# Editing an antibody Fv against TIM14

The target is a putative mitochondrial import inner membrane translocase subunit TIM14 from Eumetazoa.

Target sequence: MKSFPTMDVNNKYYKGGFEPQMTKREACLILGISPSANKLKIKEAHKRIMLLNHPDKGGSPYLAAKINEAKDFIENNK

Starting Fv, with heavy (HC) and light (LC) chains each numbered sequentially: VH: EVQLQQSGPELVKPGASVKVSCKASGYTFNLDYVYWVKQNHGESLEWIAYINTLIGIAFYNQKFQGKATVTLDKSSSTAFMHLNSLTSEDSAVYYCARGFFSPEFWGQGTLVTVSA VL: QAVVTQESALTTSPGETVTLTCRSSTGAITEADDVNWVQEKPDHLFSGLIGVISSRFPGVPARFSGSLTGDKAVLTITGAQTEDEAIYFCALDDDDPIVFGGGTKLTVL

A model of the two together, with the target as the first chain:
């Protein structure tokens, strides 16, 4: 059973919506974590969303870079 | 004021599909999550999925993987949940909710009844 | 897999302080678990009360407070009012799935 796969969403990533400078709120939204997430939850969330953005599922290098930027932001600003 | 307006009740036969809509109004675009919740016979609540309105990636409760598909239409500030292959166990009230990692604002609910 | 447990029903009176609890089968609830409290009033009227353990949403009366006590999350209503008669759910983000408690029906007589 297949419905619309998540890789159709990749085209929406290229249309923008990101802030010029990463913020904590944006980083948390990108990773799918709460602002109170601990290091383990941050690591697990990053791994999970990187898997969802995998090239085999239509993932985007641009979104991959934003996901990594979000993780780095959270780790450097905690 | 933030309001979430869900589509009306659905009465369908087993094996059919339904699509529930959830339209947000009262604010300019907000970067948050849309949550989908099932209420079984007015008692227990089960989380179905949530979708990130910034990047459009959805996260599903494993129990609903393959049953539910959630999507967004940002231009209309509307979220959708599609339920397939309905059985009587899918008869419930379905809610959407919005918030930043905490469901703050809730829709009025959509009653789905699956009956032969 | 986690089971979140709440009192099934509590009765209080106007002006009294009442405490609702929320426990997880997988262990103590901590600040990392992001407990939320949701109110269901009659006719399926749901609204968020508290997010991230203790943060009241805008417009929620100050008599509602959330905290952690021992191994559990707690919602306290200080000076309960008749309009507080409702079902209260806690929701716990323990691992991937959000898990709801069974809800506590609060009667205010």
């Amino acid at each position: 059973m297949k419905s619309f796969p998540t890789m159709d969403v990749n085209n929406k990533y290229y249309k923008g919506g990101f802030e010029p400078q990463m913020t904590k709120r944006e980083a948390c939204l990108i990773l799918g974590i709460s602002p109170s997430a601990n290091k383990l939850k941050i690591k697990e969330a990053h791994k999970r969303i990187m898997l969802l953005n995998h090239p085999d599922k239509g993932g985007s290098p641009y979104l991959a870079a934003k996901i990594n930027e979000a993780k780095d932001f959270i780790e450097n600003n905690k | 004021e933030v309001q979430l307006q869900q589509s009306g009740p659905e009465l369908v036969k087993p094996g059919a599909s339904v699509k529930v809509s959830c339209k947000a109004s009262g604010y300019t675009f907000n970067l948050d999550y849309v949550y989908w919740v099932k209420q079984n016979h007015g008692e227990s609540l089960e989380w179905i999925a949530y979708i990130n309105t910034l990047i459009g990636i959805a996260f599903y409760n494993q129990k609903f993987q393959g049953k539910a598909t959630v999507t967004l239409d940002k231009s209309s500030s509307t979220a959708f949940m599609h339920l397939n292959s309905l059985t009587s166990e899918d008869s419930a009230v379905y809610y959407c909710a919005r918030g930043f990692f905490s469901p703050e604002f809730w829709g009025q609910g959509t009653l789905v009844t699956v009956s032969a | 897999q986690a089971v979140v447990t709440q009192e099934s029903a509590l009765t209080t009176s106007p002006g009294e302080t009442v405490t609702l609890t929320c426990r997880s089968s997988t262990g103590a609830i901590t600040e990392a678990d992001d407990v939320n409290w949701v109110q269901e009033k009659p006719d399926h009227l749901f609204s968020g009360l508290i997010g991230v353990i203790s943060s009241r949403f805008p417009g929620v009366p100050a008599r509602f407070s959330g905290s952690l006590t021992g191994d559990k999350a707690v919602l306290t209503i200080t000076g309960a009012q008749t309009e507080d008669e409702a079902i209260y759910f806690c929701a716990l983000d323990d691992d991937d799935p959000i898990v709801f408690g069974g809800g506590t029906k609060l009667t205010v007589l």

All structures and binding outcomes here are computed predictions, not laboratory measurements.

## Round 1

HC aspartate 32 to methionine (CDR-H1) is paired with HC glycine 56 to tryptophan (CDR-H2). The variant is expected to be a weaker binder than its parent, the best design so far, and is discarded.

In the parent, HC Asp32 only grazes target Arg25 and Leu29, and HC Gly56 makes no lasting contact. The variant cannot be placed reliably, so the cause remains unclear.

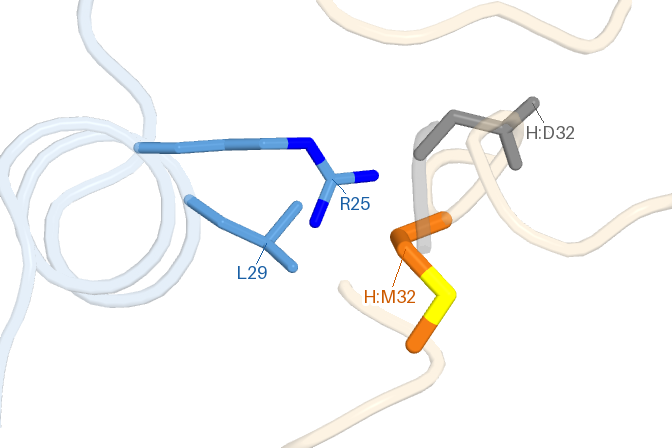
HC aspartate 32 to methionine near target Arg25 and Leu29, with the old side chain gray, the new one orange and target residues blue. Each close-up shows one of several predicted models, with close polar atoms joined by dashes; the discussion ignores those that don't recur across predictions.

## Round 2

LC aspartate 33 to tyrosine (CDR-L1) and LC aspartate 96 to serine (CDR-L3) leave predicted binding about the same, so the parent stays.

Either residue at LC 33 only brushes target Lys41, and neither at LC 96 holds a contact. The pose shifts and LC Asp93 loses its backbone hydrogen bond to that lysine, apparently at little cost.

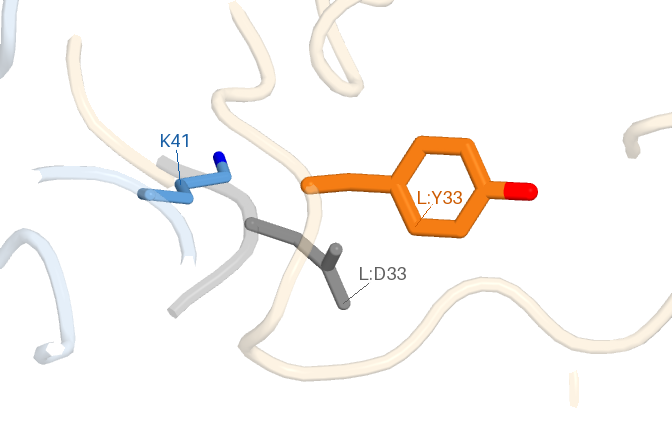
LC aspartate 33 to tyrosine beside target Lys41.

## Round 3

With HC tyrosine 33 to arginine and LC aspartate 34 to tyrosine, the design is expected to be a weaker binder. Neither edit is kept.

HC Tyr33 rests on target Leu29 and Gly32 and hydrogen-bonds to the Cys28 backbone, while LC Asp34 bonds to target Ser34 and Ser36. No dependable pose emerges for the variant, though a charge plausibly suits the nonpolar patch poorly.

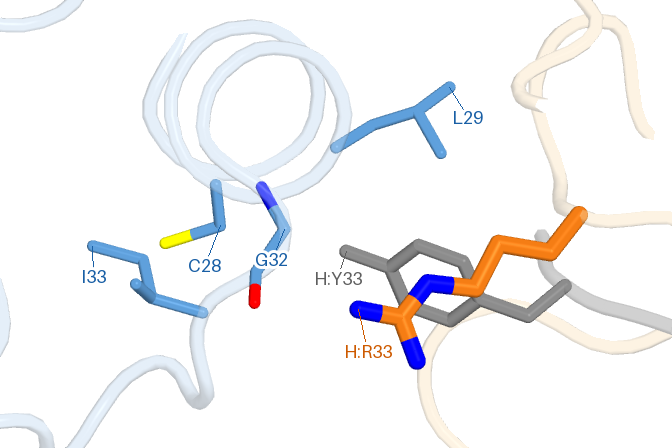
HC tyrosine 33 to arginine, with target Cys28, Leu29, Gly32 and Ile33.

## Round 4

HC aspartate 32 to leucine accompanies HC phenylalanine 101 to alanine (CDR-H3). A weaker binder is expected, and the parent stands.

Alanine removes a ring that lies against target Ile33 and Ser34. That lost surface may matter, but the variant's pose is uncertain and the leucine could also contribute.

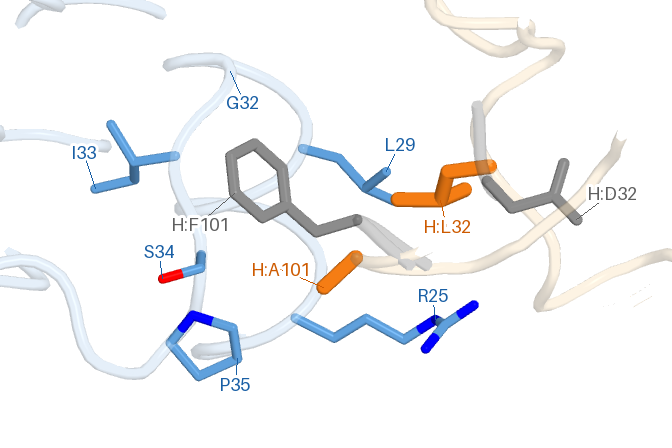
HC phenylalanine 101 to alanine and aspartate 32 to leucine, with target Arg25, Leu29, Ile33 and Ser34.

## Round 5

HC leucine 31 to isoleucine (CDR-H1) and LC isoleucine 53 to glutamate (CDR-L2) give what is expected to be a stronger binder. It becomes the parent.

HC 31 keeps its backbone hydrogen bond to target Arg25, and LC 53, previously without a stable contact, just reaches target Ser36. As the pose shifts, HC Phe101 meets target Gly32 and LC Asp34 forms a salt bridge with target Lys41. The benefit may therefore be indirect.

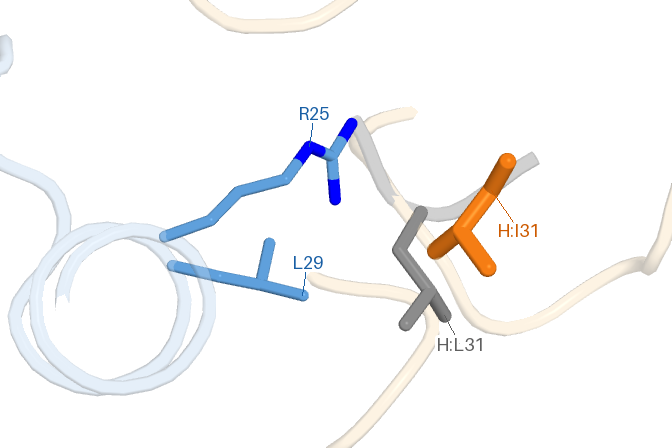
HC leucine 31 to isoleucine near target Arg25 and Leu29.

## Round 6

This round combines three HC edits: isoleucine 31 to tyrosine, tyrosine 33 to phenylalanine and, in CDR-H2, phenylalanine 59 to isoleucine. The result is expected to be a much stronger binder, and all three carry forward.

In place of a backbone bond, HC Tyr31 lies across target Arg25, Glu26 and Leu29 and hydrogen-bonds to Glu26. HC Phe33 gives up a bond to the target Leu29 backbone but covers Leu29 and Gly32. HC Ile59 keeps target Arg48 while leaving Ile49 and Leu52.

In the shifted pose, LC Val52 meets target Ser34, LC Glu53 bonds to target Ser36, and HC Phe100 leaves target Pro35. The new tyrosine, offering both ring and hydroxyl, is a plausible contributor, although no edit is isolated.

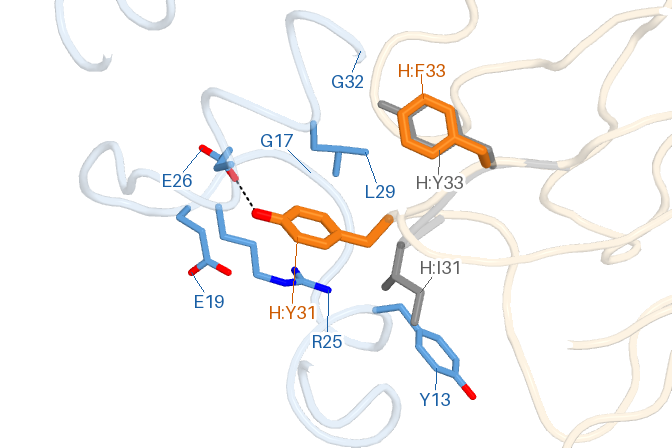
HC isoleucine 31 to tyrosine and tyrosine 33 to phenylalanine, with target Arg25, Glu26, Leu29 and Gly32.

## Round 7

HC aspartate 32 to leucine, now with LC aspartate 93 to serine (CDR-L3), is expected to make a weaker binder. Both are dropped.

HC 32 still only skims target Leu29. LC Ser93 keeps the backbone bond to target Lys41 and adds another hydrogen bond to it. However, HC Tyr31 loses target Glu26 and LC Asp34 loses its salt bridge, which may outweigh the local gain.

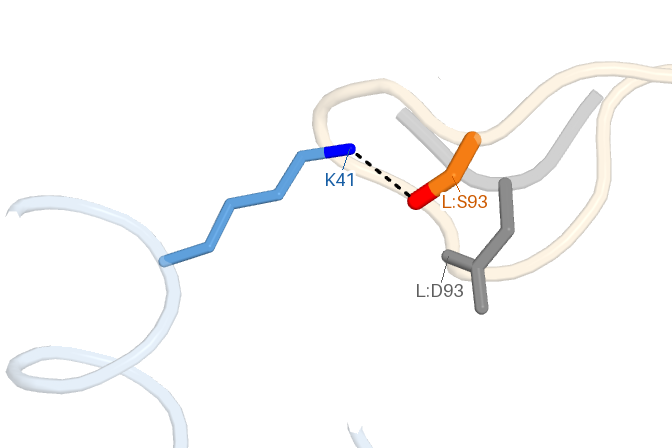
LC aspartate 93 to serine beside target Lys41.

## Round 8

The edits are HC tyrosine 31 to phenylalanine, LC aspartate 34 to glutamine and LC serine 55 to isoleucine (CDR-L2). This variant is expected to be a far weaker binder and is set aside.

Lacking the hydroxyl, HC Phe31 makes only a backbone bond to target Arg25. Neutral LC Gln34 bonds to target Ser34 but cannot replace the Lys41 salt bridge, and LC 55 remains unengaged. Hydrogen bonds from LC Ala32 to target Lys41 and from LC Glu53 to target Ser36 also vanish, so several polar losses probably add up.

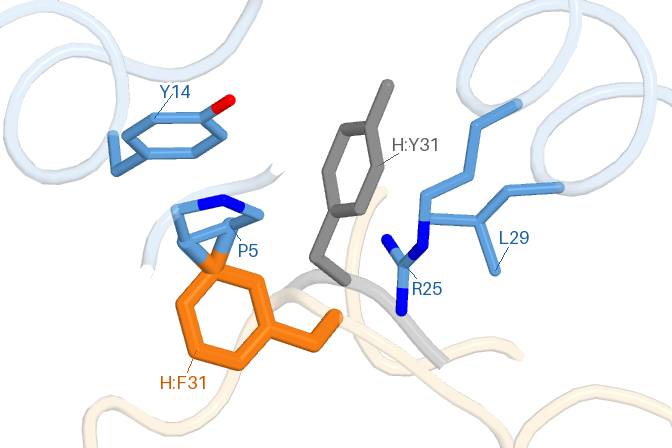
HC tyrosine 31 to phenylalanine, with target Tyr14, Arg25 and Leu29.

## Round 9

HC tyrosine 31 to asparagine comes with LC alanine 32 to proline (CDR-L1). The prediction is a weaker binder, leaving the parent in place.

HC Asn31 makes just the backbone bond to target Arg25, suggesting that polarity alone cannot replace tyrosine. LC Pro32 loses alanine's contacts with target Asn38 and Lys41. The pose moves, and LC Asp33 picks up target Ser34 and Ser36 as LC Asp34, Val52 and Glu53 lose contacts there.

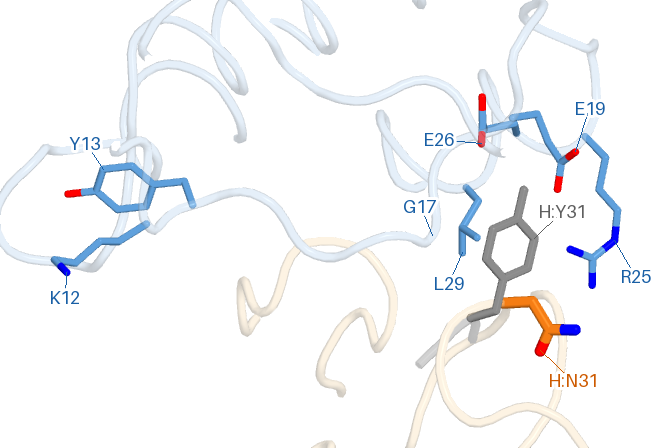
HC tyrosine 31 to asparagine, with target Arg25, Glu26 and Leu29.

## Round 10

In CDR-H3, HC phenylalanine 100 to tyrosine joins HC phenylalanine 101 to leucine. Expected to be a stronger binder, this design is the new parent.

HC Tyr100 preserves the packing against target Arg25 and Leu29 and adds a hydrogen bond to the Arg25 backbone. With a shift in pose, HC Leu101 keeps target Cys28 and Ile33 and trades Ser34 and Pro35 for Gored-edge neighbor Gly32. Either the bond or the altered fit could be responsible.

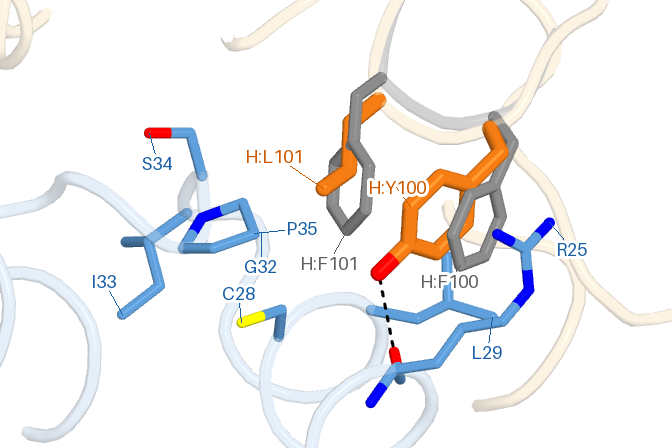
HC phenylalanine 100 to tyrosine and phenylalanine 101 to leucine, with target Arg25, Cys28, Leu29, Gly32 and Ile33.

## Round 11

After LC alanine 32 to tyrosine and LC aspartate 96 to tryptophan, expected binding is essentially unchanged. The parent is retained.

LC Tyr32 adds packing against target Asn38, and LC Trp96 rests on target Arg48, which aspartate hardly reached. But the pose shifts: HC Ile59 leaves that arginine, LC Asp34 loses its bond to target Ser34, and the salt bridge to target Lys41 passes to LC Asp33. Gains and losses seem to cancel.

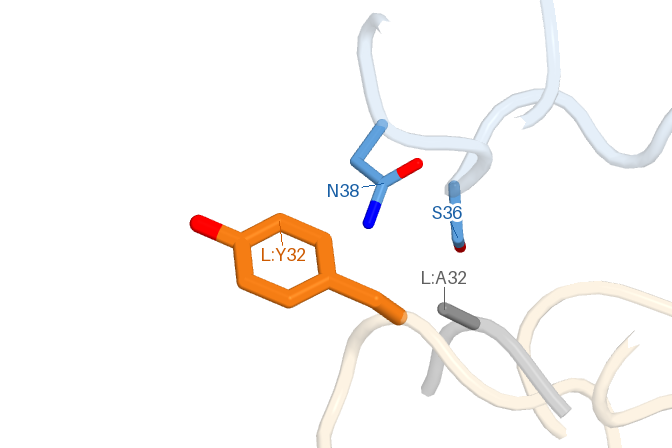
LC alanine 32 to tyrosine near target Ser36 and Asn38.

## Round 12

HC asparagine 52 to histidine and HC glycine 56 to threonine, both in CDR-H2, are expected to yield a weaker binder and are not adopted.

HC His52 keeps the bond to the target Leu29 backbone and adds packing against Leu29 and Ile30, while HC Thr56 finds no steady partner. HC Ile55 loses target Ile30, so histidine may be displacing a useful contact.

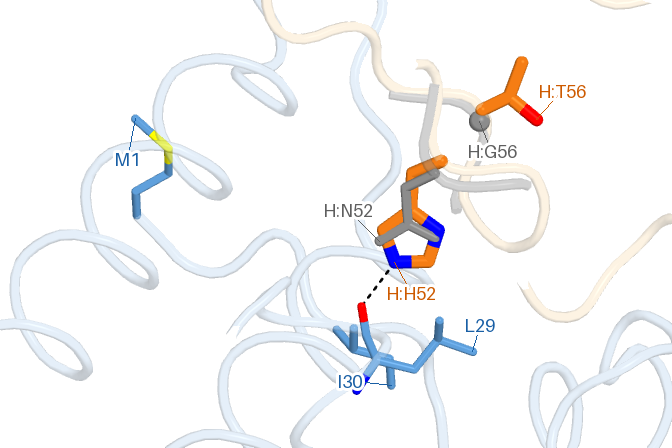
HC asparagine 52 to histidine and glycine 56 to threonine, with target Leu29 and Ile30.

## Round 13

HC glycine 56 to methionine and HC tyrosine 100 to tryptophan are expected to give a comparable binder, so the parent remains.

HC Met56, like glycine, has no stable contact. HC Trp100 reproduces tyrosine's packing and its bond to the target Arg25 backbone, and also reaches Pro35. Either hydrogen-bonding ring appears acceptable.

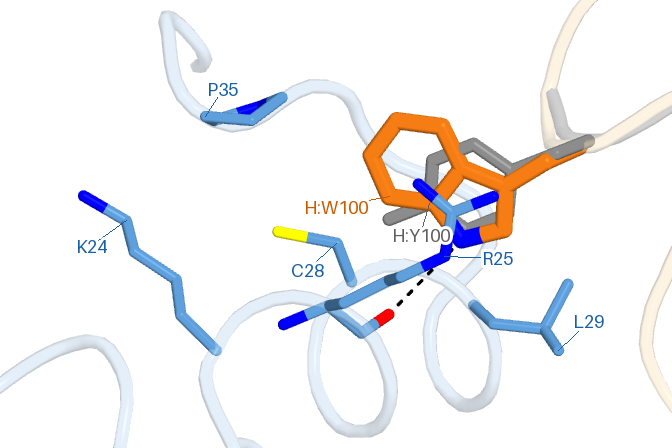
HC tyrosine 100 to tryptophan, with target Arg25, Leu29 and Pro35.

## Round 14

The HC receives phenylalanine 33 to glycine, asparagine 52 to serine and leucine 54 to asparagine. A much weaker binder is expected, and none is kept.

In the parent, all three positions touch target Leu29, and HC Leu54 also contacts target Gly17, Phe18, Glu26 and Ile30. The variant has no trustworthy pose, plausibly because small or polar replacements dismantle this largely hydrophobic cluster.

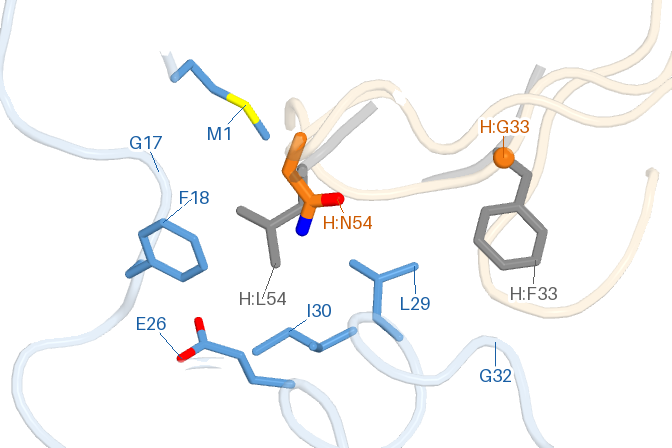
HC leucine 54 to asparagine and phenylalanine 33 to glycine, with target Phe18, Leu29, Ile30 and Gly32.

## Round 15

HC tyrosine 31 to leucine and HC tyrosine 100 to phenylalanine restore two starting residues. The variant is expected to be a weaker binder, so both tyrosines stay.

HC Leu31 falls back on the backbone bond to target Arg25, and HC Phe100 still packs but loses its hydrogen bond. The shifted pose also sheds contacts with target Cys28 and Ile30, though LC Glu53 gains a bond to the target Ser36 backbone. This supports the tyrosines as a pair without separating them.

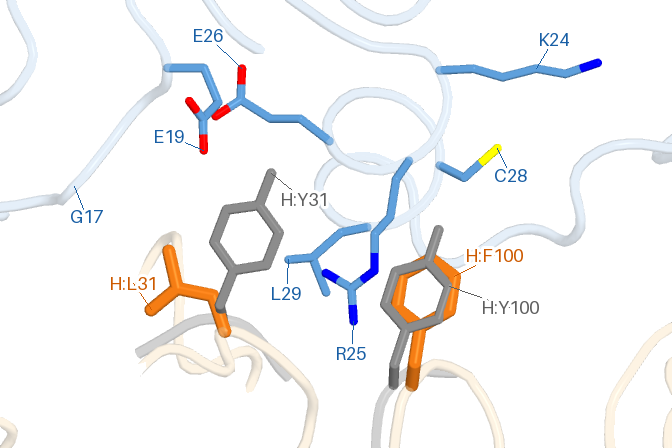
HC tyrosine 31 to leucine and tyrosine 100 to phenylalanine, with target Arg25, Glu26 and Leu29.

## Round 16

With LC aspartate 34 to isoleucine and LC aspartate 96 to isoleucine, the design is expected to be a stronger binder. Both edits are kept.

LC Ile34 exchanges its polar bonds for packing against target Ile33 and Ser34, while LC Asp33 takes over the salt bridge to target Lys41. LC Ile96 settles against target Arg48 as HC Ile59 leaves it, and HC Leu101 loses target Ile33. LC Ala32 swaps its backbone bond for packing against target Ala37 and Lys41. The added nonpolar contact may help because the lysine still has an acidic partner.

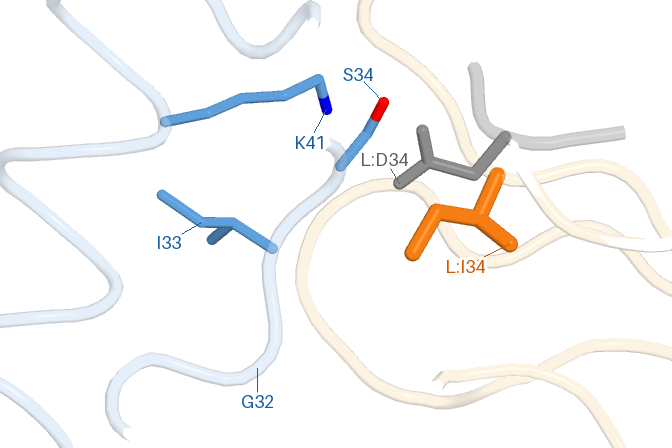
LC aspartate 34 to isoleucine, with target Gly32, Ile33, Ser34 and Lys41.

## The resulting design

The round 16 design is the best overall and is expected to be a much stronger binder than the start. Its edits leave HC Tyr31, Phe33, Ile59, Tyr100 and Leu101, and LC Ile34, Glu53 and Ile96.

Final sequence: VH: EVQLQQSGPELVKPGASVKVSCKASGYTFNYDFVYWVKQNHGESLEWIAYINTLIGIAIYNQKFQGKATVTLDKSSSTAFMHLNSLTSEDSAVYYCARGYLSPEFWGQGTLVTVSA VL: QAVVTQESALTTSPGETVTLTCRSSTGAITEADIVNWVQEKPDHLFSGLIGVESSRFPGVPARFSGSLTGDKAVLTITGAQTEDEAIYFCALDDDIPIVFGGGTKLTVL

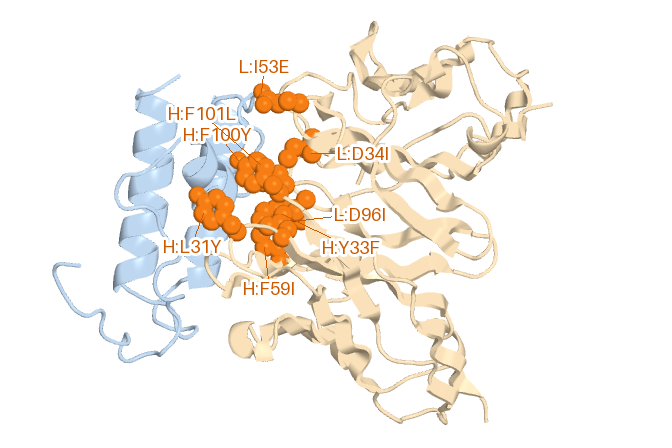
The final complex, with the target pale blue, the binder pale orange and side chains that differ from the start as orange spheres.

## What TIM14 wants from a binder

The predictions favor nonpolar cover around target Leu29, Ile30 and Gly32, supplied by HC Phe33, Leu54, Ile55 and Leu101, with HC Ile57 and Ile59 on target Leu52. They also favor hydrogen bonds within this patch: tyrosine at HC 31 for target Glu26, asparagine at HC 52 for the target Leu29 backbone, and tyrosine or tryptophan at HC 100 for the target Arg25 backbone.

On the LC, they favor isoleucines at 34 and 96 alongside retained acids. LC Asp33 and Asp94 pair with target Lys41, LC Asp95 pairs with target Arg48 despite lying near target Glu44, and LC Glu53 bonds to target Ser36.

Because edits always come in groups, single-position lessons are inferences. Still, the predictions argue against replacing HC Tyr31, making HC Asp32 hydrophobic, putting tiny or charged residues in the nonpolar cluster, or adding a contact at the expense of established ones.